Stepwise mutation of a nanobody against the sporulation protein YabP

The target was the sporulation protein YabP from Clostridia, possibly a single domain of it. The starting binder was a nanobody of 126 residues, a single antibody domain that usually contacts its target through three loops, CDR1 to CDR3. Residues are numbered sequentially along each chain as shown.

Target, YabP: MPAKEPEPKKIVKDVPHTVVMQNRERMTITGVNDVESFNEEIISVSTSVGYVIVKGTGLHINKLSLDDGELMVEGYIDGLNYTDKIDSHGKTSGFLGKMFK

Binder, starting design: QVQLQESGGGLVQAGGSLTLSCAVSGLTDRILLMGWFRQAPGKEREFVAAILSINGGTYYTDSVKGRFTISRDNAKNTVFLQMNSLKPEDTAVYYCAASGYVDLGRLGYPDLYDYWGQGTQVTVSS

The predicted pose of the binder on its target:
């Protein structure tokens, strides 16, 4: 005699990871799991395909939905780098870790 | 889920100051945005101020800039609205609101906010 099972926790589907940059002033990132750290120069983002480090000046979050896995950053964007490593304190190792100040 | 409770409203003379508080309880780890709205008699609810949880960024409607300050005490799960240089046109019911979304282009849209408090009355006399 089956008891009614509790419904499983809703799991956010794996959203495909994309990055769209407009005019070096706006970047839209999908497949976002969490924003690990944020300041006006560096944003560290956990995605379905690893950690993404966004670099620039005057960076701020325009939109963020963790349910949809979407992040939109505005500012003056210098670039984006991927890394598979982040230390136990949420910092990237090596060269990028030195840039977090 | 998330419960919001405002306090600190009351009667104050023009030019005076008042601090509103919003106590936040429940499942707060998914809240990314907190804000204040107000509704004067016979008017629609209008945006006053918002604060982002992730970086503390603050946003204000033009009519309150330089007079109102939104802030947050994360240790107490409390959001504040410091209102200075109050004017009779600031008279309204003030609502605390919270969202699991950040969308800076829609801060003034009540539909962005998933959770609302009961409201606290602010009355500014001349």
């Amino acid at each position: 005699m089956p008891a009614k099972e509790p419904e499983p926790k809703k799991i956010v589907k794996d959203v495909p990871h994309t990055v769209v940059m407009q005019n070096r002033e706006r970047m839209t990132i999908t497949g976002v799991n969490d924003v690990e750290s944020f300041n006006e120069e560096i944003i560290s983002v956990s995605t379905s395909v690893g950690y993404v480090i966004v670099k620039g000046t005057g960076l701020h979050i325009n939109k963020l939905s963790l349910d949809d896995g979407e992040l939109m950053v505005e500012g003056y964007i210098d670039g984006l780098n991927y890394t598979d490593k982040i230390d136990s304190h949420g910092k990237t190792s090596g060269f990028l870790g030195k840039m977090f100040k | 889920q998330v419960q919001l409770q405002e306090s600190g409203g009351g009667l104050v003379q023009a030019g005076g100051s008042l601090t509103l508080s919003c106590a936040v309880s429940g499942l707060t780890d998914r809240i990314l945005l907190m804000g204040w709205f107000r509704q004067a008699p016979g008017k629609e609810r209008e945006f006053v101020a918002a604060i982002l949880s992730i970086n503390g960024g603050t946003y204000y409607t033009d009519s309150v800039k330089g007079r109102f300050t939104i802030s947050r005490d994360n240790a107490k799960n409390t959001v504040f609205l410091q209102m200075n240089s109050l004017k009779p046109e600031d008279t309204a019911v003030y609502y605390c609101a919270a969202s699991g979304y950040v969308d800076l282009g829609r801060l003034g849209y009540p539909d962005l906010y998933d959770y609302w408090g009961q409201g606290t009355q602010v009355t500014v006399s001349s």

The starting design had no confidently predicted placement on YabP, so none of its residues could be assigned a contact. Each step below applied mutations to the incumbent, the best design so far. All structures and outcomes were computed: a structure prediction model's view of the interface, not an assay, set each verdict.

Step 1. The mutations were T28V+I54L, one in CDR1 and one in CDR2. Neither T28 nor I54 had a defined partner on the target, because the starting complex had no reliable placement. The model predicted that T28V+I54L weakened the interface with the target, and the starting design stayed the incumbent. V28 and L54 also lacked a dependable placement, so the contacts do not explain the result. Both changes were modest, one exchanging a polar side chain for an aliphatic one and the other merely reshaping an aliphatic one.

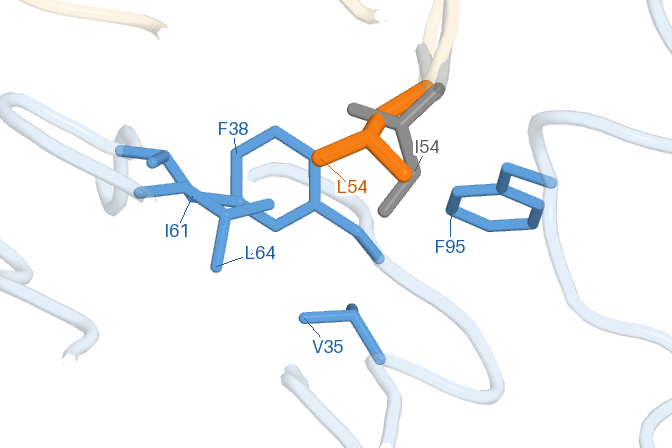
Close-up of I54L, with the old side chain in gray on the old binder laid onto the new pose, the new one in orange, and target residues V35, F38, I61, L64 and F95 in blue. Throughout, dashed lines are the polar contacts of just the one model drawn; only those that persist from model to model count as bonds in the text.

Step 2. The mutations were N55D in CDR2 and Y101K in CDR3. Neither N55 nor Y101 had an assignable contact beforehand. Carrying N55D+Y101K, the binder was predicted to form a stronger interaction with the target than the incumbent did, and it became the new incumbent. D55 now packed against the target's F38, while K101 lightly brushed the target's L64 and S65. Both mutations placed a charge in a loop, which may have favored one placement, but the step does not separate their effects.

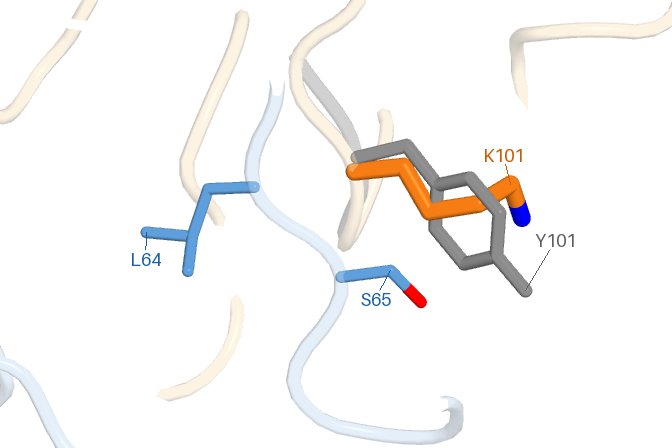
Close-up of Y101K, the old binder laid onto the new pose, with target residues L64 and S65.

Step 3. The mutations were L32M in CDR1 and D55P in CDR2. In the incumbent, L32 packed against the target's L64 and D55 against its F38. The binder with L32M+D55P was a weaker predicted hit than the incumbent, which was retained. Neither new residue had a confidently placed contact. Proline removed the charge at position 55 and stiffened the loop, a plausible cause, though L32M may have contributed.

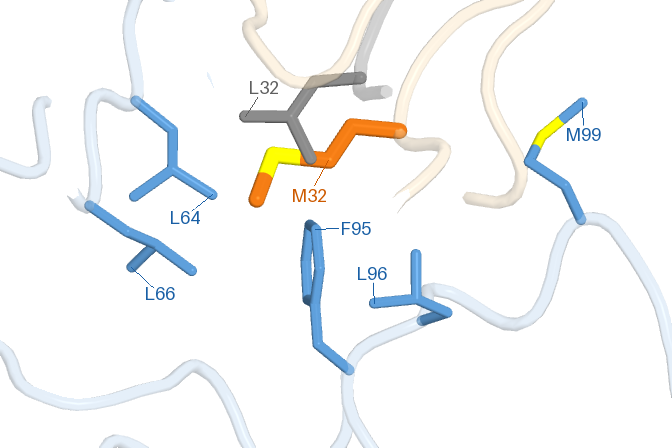
Close-up of L32M, with target residues L64, L66, F95, L96 and M99.

Step 4. The mutations were V102Y+L104R, both in CDR3. V102 packed against the target's L64 and shared a backbone-to-backbone hydrogen bond with it; L104 did the same with the target's N62. Upon V102Y+L104R, the complex was predicted to form far less readily, and the incumbent stood. The confident placement was gone, and with it both sets of contacts. A bulky aromatic and a long charged chain probably fitted poorly where two aliphatic side chains had sat, although the pair cannot be split.

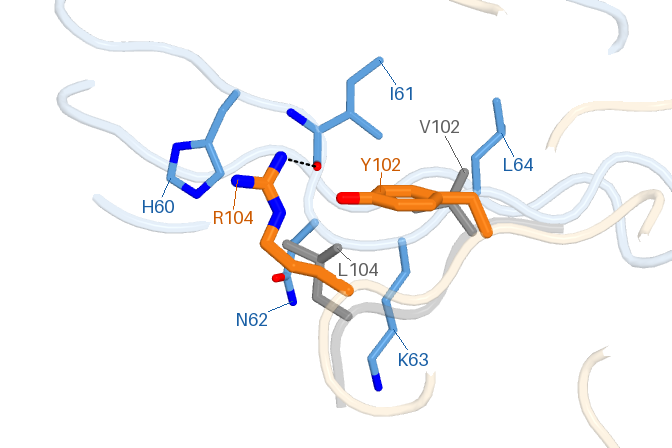
Close-up of V102Y and L104R, with target residues H60, I61, N62, K63 and L64.

Step 5. The mutations were K101E+L104R, again in CDR3. K101 grazed the target's L64 and S65, and L104 held N62 through packing and its backbone. The model predicted a weaker interface with the target for K101E+L104R, and the incumbent was kept. E101 packed against S65. R104 kept the backbone bond to N62, and its side chain added a hydrogen bond to the backbone of the target's I61. The pose shifted, however: I54 lost the target's V35 and D55 lost F38, while S53, R72 and N77 gained contacts with the target's M99 or F100. The larger, charged R104 may have pushed the CDR2 contacts out of place.

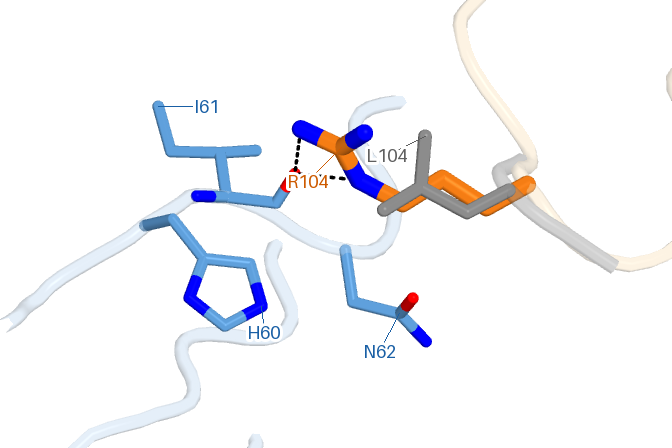
Close-up of L104R, with target residues H60, I61 and N62.

Step 6. The mutations were R30E in CDR1 and L52E in CDR2. R30 lightly touched the target's L66 and D67, while L52 had no lasting contact with the target. Carrying R30E+L52E, the binder was predicted to interact far more weakly than the incumbent, which remained in place. No confident placement survived. Putting a negative charge near the target's acidic D67 would be expected to cause repulsion, but L52E introduced a second acid and may share the blame.

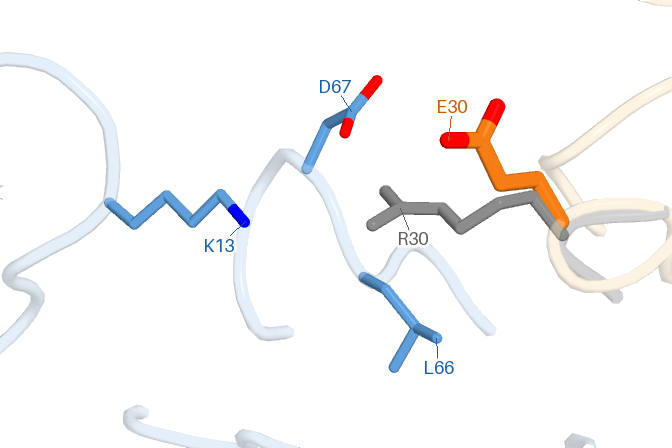
Close-up of R30E, the variant laid onto the earlier design's pose, with target residues K13, L66 and D67.

Step 7. The mutations were L32W in CDR1 and V102A in CDR3. Both L32 and V102 packed against the target's L64, and V102 also shared a backbone hydrogen bond with it. The binder with L32W+V102A was a far weaker predicted hit than the incumbent, which was carried forward unchanged. Neither position kept a dependable contact. One side chain became much larger and the other smaller around the same target leucine, so a poorer fit there is a reasonable inference, with the two effects unresolved.

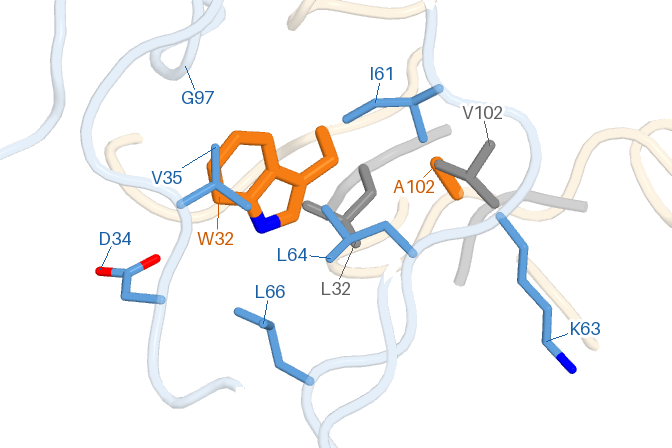
Close-up of L32W and V102A, with target residues D34, V35, I61, K63, L64, L66 and G97.

Step 8. The mutations were D29E in CDR1 and I54V in CDR2. D29 had no stable contact with the target, whereas I54 packed against the target's V35, F38 and I61. Upon D29E+I54V, the complex was predicted to form about as readily as before, and the incumbent was kept. V54 held F38 and I61, lost V35, and reached the target's F95 and L96. Elsewhere, R30 formed a salt bridge with the target's D34. Valine is close to isoleucine in shape and greasiness, which probably explains why little changed.

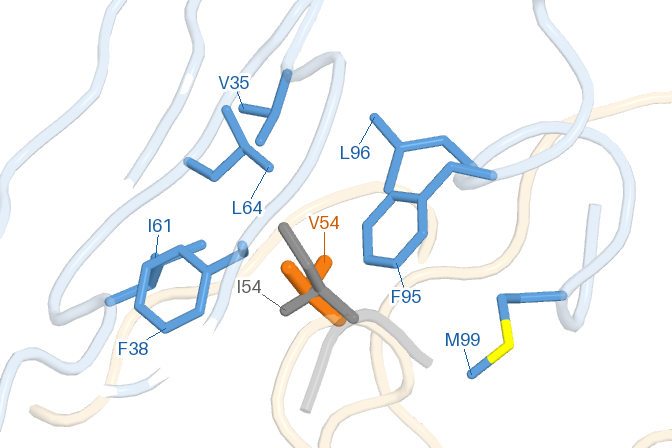
Close-up of I54V, with target residues V35, F38, I61, L64, F95, L96 and M99.

Step 9. The mutations were G100I+L104F in CDR3. G100 made only slight contact with the target's L64, and L104 packed against N62 while bonding to it through the backbone. The model predicted a far weaker interface with the target for G100I+L104F, and the incumbent stood. Neither position retained a confident contact. Both mutations added bulk to the loop, and crowding is a likely reason, though either one could have been responsible.

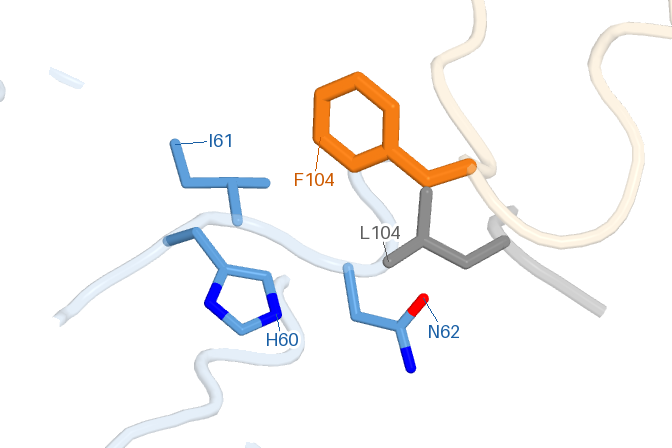
Close-up of L104F, with target residues H60, I61 and N62.

Step 10. The mutations were L52I in CDR2 and K101E in CDR3. L52 had no lasting contact with the target, and K101 touched its L64 and S65 only lightly. Carrying L52I+K101E, the binder was predicted to form a far stronger interaction than the incumbent and replaced it. The mutated positions changed little in contact: I52 still touched nothing steadily, and E101 met L64 and S65 as lightly as K101 had. The gains came elsewhere as the pose shifted, with the D55 side chain hydrogen bonding to the backbone of the target's I61 and V102 packing against I61. How the mutations produced that shift is not evident from the contacts.

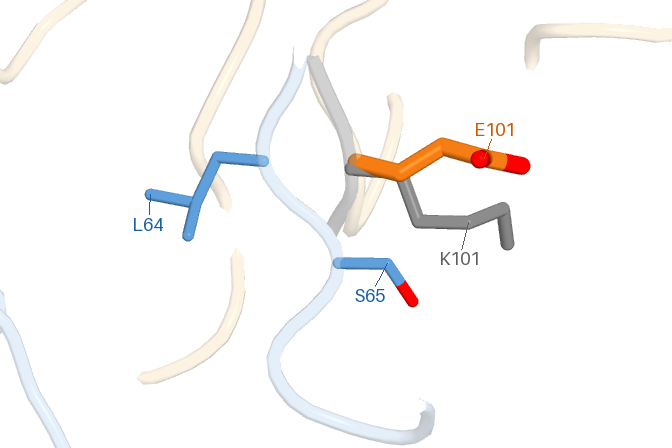
Close-up of K101E, with target residues L64 and S65.

Step 11. The mutations were D55N in CDR2 and L104K in CDR3. D55 packed against the target's F38 and hydrogen bonded to the backbone of I61; L104 held N62. The binder with D55N+L104K was a far weaker predicted hit than the incumbent, which was retained. N55 only skimmed the target's H60 and I61. K104 kept both the packing and the backbone bond to N62, but V102 lost its packing against L64. The loss of the aspartate's charge and its contacts is one plausible cause; the new positive charge at position 104 is another.

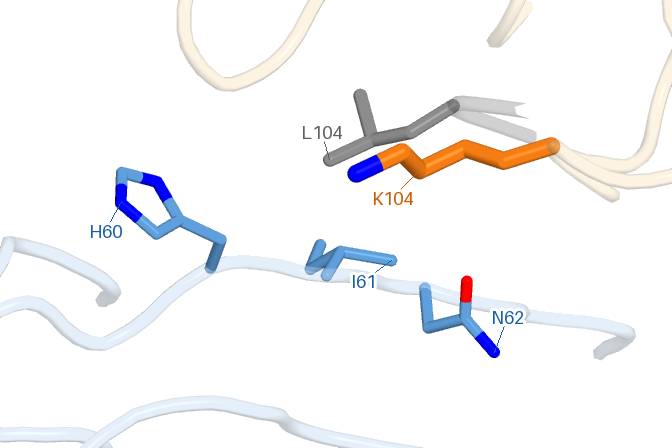
Close-up of L104K, with target residues H60, I61 and N62.

Step 12. The mutations were I31Y in CDR1 and E101K in CDR3. I31 made no steady contact with the target, and E101 lightly touched its L64 and S65. Upon I31Y+E101K, the complex was predicted to form about as readily as before, so the incumbent stayed. Y31 gained a great deal on paper: packing against the target's D34, V35, L64 and L66, and hydrogen bonds to D34 and to the backbone of V35. K101 packed against S65, and the pose shifted. The added contacts brought no predicted gain, perhaps because the shift cost something elsewhere.

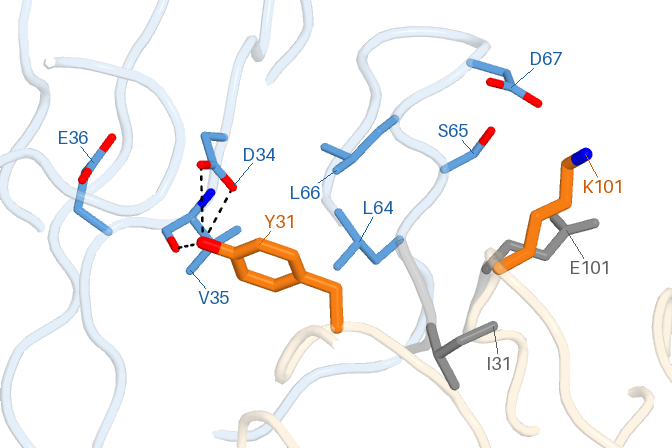
Close-up of I31Y and E101K, the old binder laid onto the new pose, with target residues D34, V35, E36, L64, S65, L66 and D67.

Step 13. The mutations were L32T in CDR1 and I54Q in CDR2. L32 packed against the target's L64, and I54 against V35, F38 and I61. The model predicted that L32T+I54Q left the interface with the target about as strong as before, and the incumbent was kept. T32 still packed against L64. Q54 held V35 and I61, gave up F38 and picked up L64, in a shifted pose. Both replacements were more polar but still uncharged and no bulkier than the pocket accepted, which may be why they were tolerated.

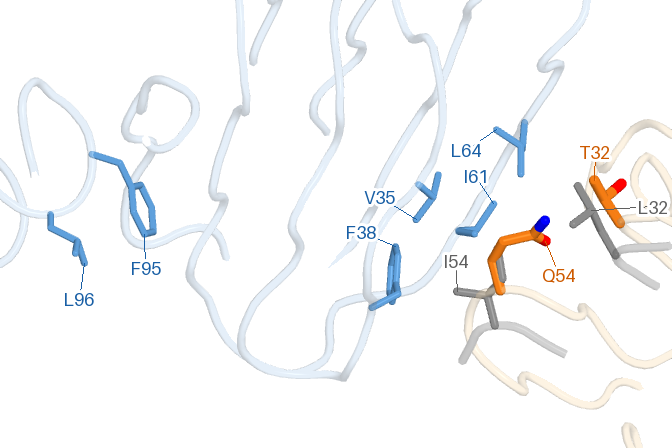
Close-up of I54Q and L32T, with target residues V35, F38, I61, L64, F95 and L96.

Step 14. The mutations were S53L in CDR2 and S99A in CDR3. S53 barely reached the target's L96, and S99 had no lasting partner. Carrying S53L+S99A, the binder was predicted to form a stronger interaction with the target than the incumbent did, and it took over as incumbent. L53 packed against the target's M99, while A99 still touched nothing steadily. A greasy side chain meeting a greasy methionine is a sensible source of the gain, but S99A was not tested apart from it.

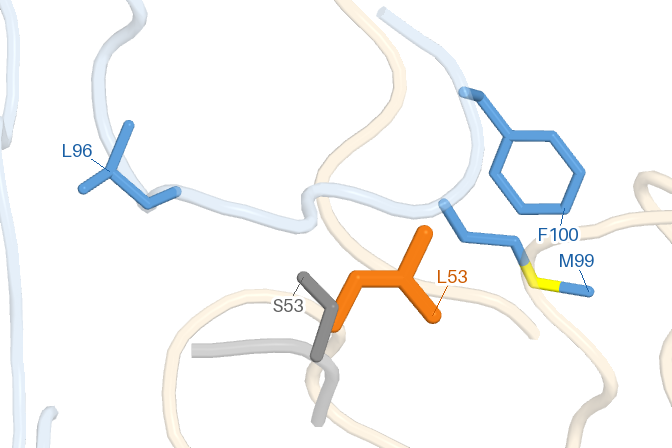
Close-up of S53L, with target residues L96, M99 and F100.

Step 15. The mutations were E101L+L104S in CDR3. E101 lightly touched the target's L64 and S65, and L104 held N62 through packing and its backbone. The binder with E101L+L104S was a far weaker predicted hit than the incumbent, which remained. The contacts alone do not account for this: L101 packed against S65, and S104 kept the old contacts with N62 and added a side-chain hydrogen bond to it. Loss of the acid at 101 or of greasy bulk at 104 may have mattered.

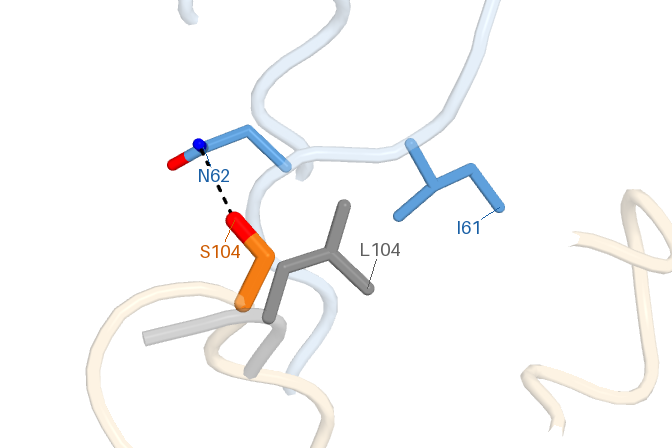
Close-up of L104S, with target residues I61 and N62.

Step 16. The mutations were L53Y in CDR2 and G100K in CDR3. L53 packed against the target's M99, and G100 had no steady contact in the incumbent. Upon L53Y+G100K, the complex was predicted to form more readily, and this design became the incumbent. Neither Y53 nor K100 had a lasting partner on the target. As the pose shifted, R30 gained a salt bridge with the target's D34 and E101 packed against S65, while V24 and N77 lost F100 and I54 lost F95. The new salt bridge may have helped, but the mutated residues' own contacts do not explain the gain.

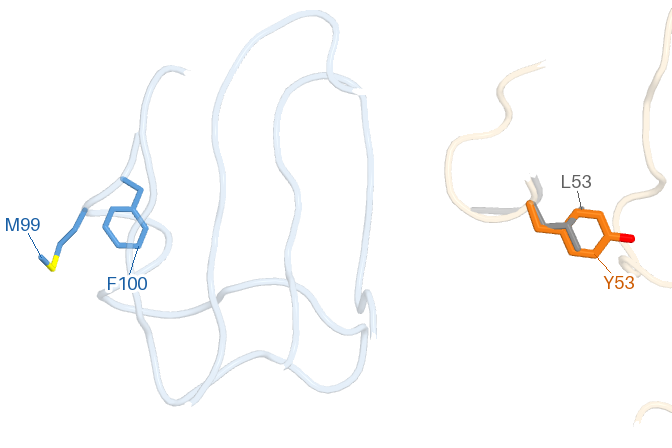
Close-up of L53Y, with target residues M99 and F100.

Step 17. The mutations were I54M+D55M, side by side in CDR2. I54 packed against the target's V35, F38 and I61; D55 packed against F38 and I61 and hydrogen bonded to the backbone of I61. The model predicted a far weaker interface with the target for I54M+D55M, and the incumbent stood. M54 kept only V35. M55 still packed against F38 and I61 but could not make the hydrogen bond, and R30 exchanged its salt bridge with D34 for one with D67. Losing the polar, charged group at position 55 probably hurt, with I54M a possible partner in the loss.

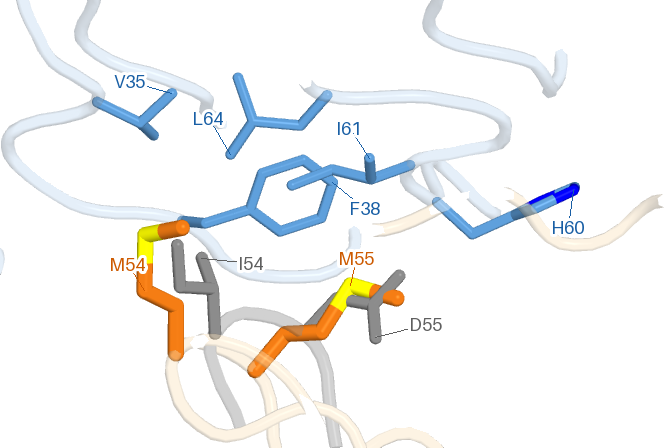
Close-up of D55M and I54M, with target residues V35, F38, H60, I61 and L64.

Step 18. The mutations were L32Y in CDR1 and K100N in CDR3. L32 packed against the target's L64 and L66, and K100 had no lasting contact. Carrying L32Y+K100N, the binder was predicted to form a weaker interaction with the target than the incumbent did, and the incumbent was retained. Y32 packed against the same two leucines, and N100 still touched nothing steadily. The losses lay nearby: the salt bridge from R30 to D34, the packing of I54 against V35, and that of D55 against I61. The larger tyrosine may have disturbed its neighbors, although K100N cannot be excluded.

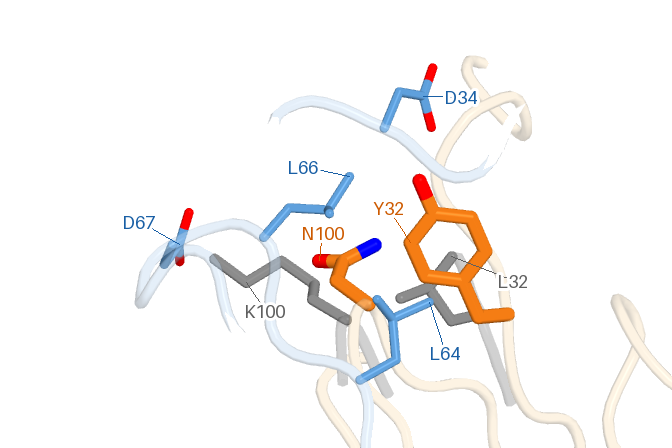
Close-up of L32Y and K100N, with target residues D34, L64, L66 and D67.

Step 19. The mutations were Y59W in CDR2 and E101L in CDR3. Y59 lightly touched the target's H60 and I61, and E101 packed against S65. The binder with Y59W+E101L was a far weaker predicted hit than the incumbent, which was left unchanged. W59 kept only a slight touch on H60, and L101 only skimmed L64 and S65. Exchanging a charged side chain for a greasy one beside the polar S65 is a plausible cause, but the bulkier W59 may also have contributed.

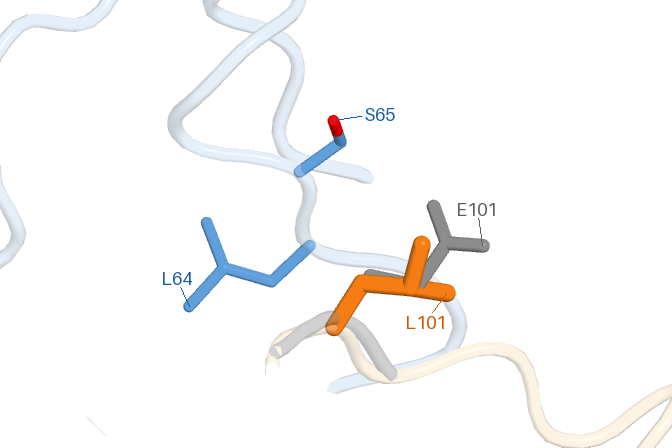
Close-up of E101L, with target residues L64 and S65.

The best design overall was the incumbent established in Step 16, predicted to be far stronger than the starting design and, unlike it, confidently placed. It carried L52I, S53Y, N55D, S99A, G100K and Y101E relative to the start.

Final design: QVQLQESGGGLVQAGGSLTLSCAVSGLTDRILLMGWFRQAPGKEREFVAAIIYIDGGTYYTDSVKGRFTISRDNAKNTVFLQMNSLKPEDTAVYYCAAAKEVDLGRLGYPDLYDYWGQGTQVTVSS

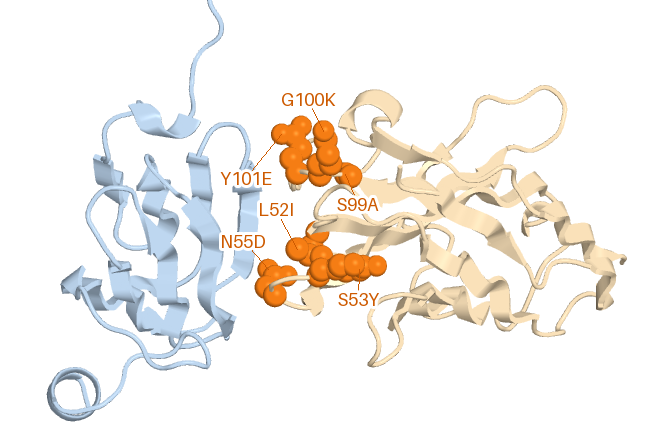
The whole final complex, with the target in pale blue, the binder in pale orange, and the side chains that differ from the start as orange spheres.

For this target, the predictions favor a binder that lies along two stretches of strand, D34 to F38 and H60 to S65, together with the adjoining L66. Most mutations were tested in pairs, so these preferences are tentative. In CDR2, position 55 favors aspartate, which packs against F38 and I61 and hydrogen bonds to the I61 backbone; designs with proline, asparagine or methionine there all fell behind. Position 54 suits a medium-sized side chain over V35, F38 and I61. Isoleucine served well, valine and glutamine held level, and methionine appeared in a much weaker design. In CDR1, position 32 favors leucine against L64 and L66; threonine was tolerated, while methionine, tryptophan and tyrosine came with losses. Position 30 favors arginine, which can pair with the acidic D34, and glutamate there is best avoided.

In CDR3, position 102 favors valine, and tyrosine and alanine both accompanied large losses. Position 104 favors leucine beside N62. Arginine, phenylalanine, lysine and serine all appeared in weaker designs, even when the backbone bond to N62 survived, so that bond alone is not enough. Position 101, near S65, accepted either lysine or glutamate, whereas leucine twice accompanied a large loss. Some gains came with residues that touched nothing steadily, such as Y53 and K100, and the many new contacts of Y31 brought none. Counting contacts is therefore a poor substitute for keeping the whole pose in place. The advice that follows from the predictions is to preserve the aliphatic core and D55, keep a positive charge facing D34, and avoid extra bulk or misplaced charge at positions 32, 102 and 104.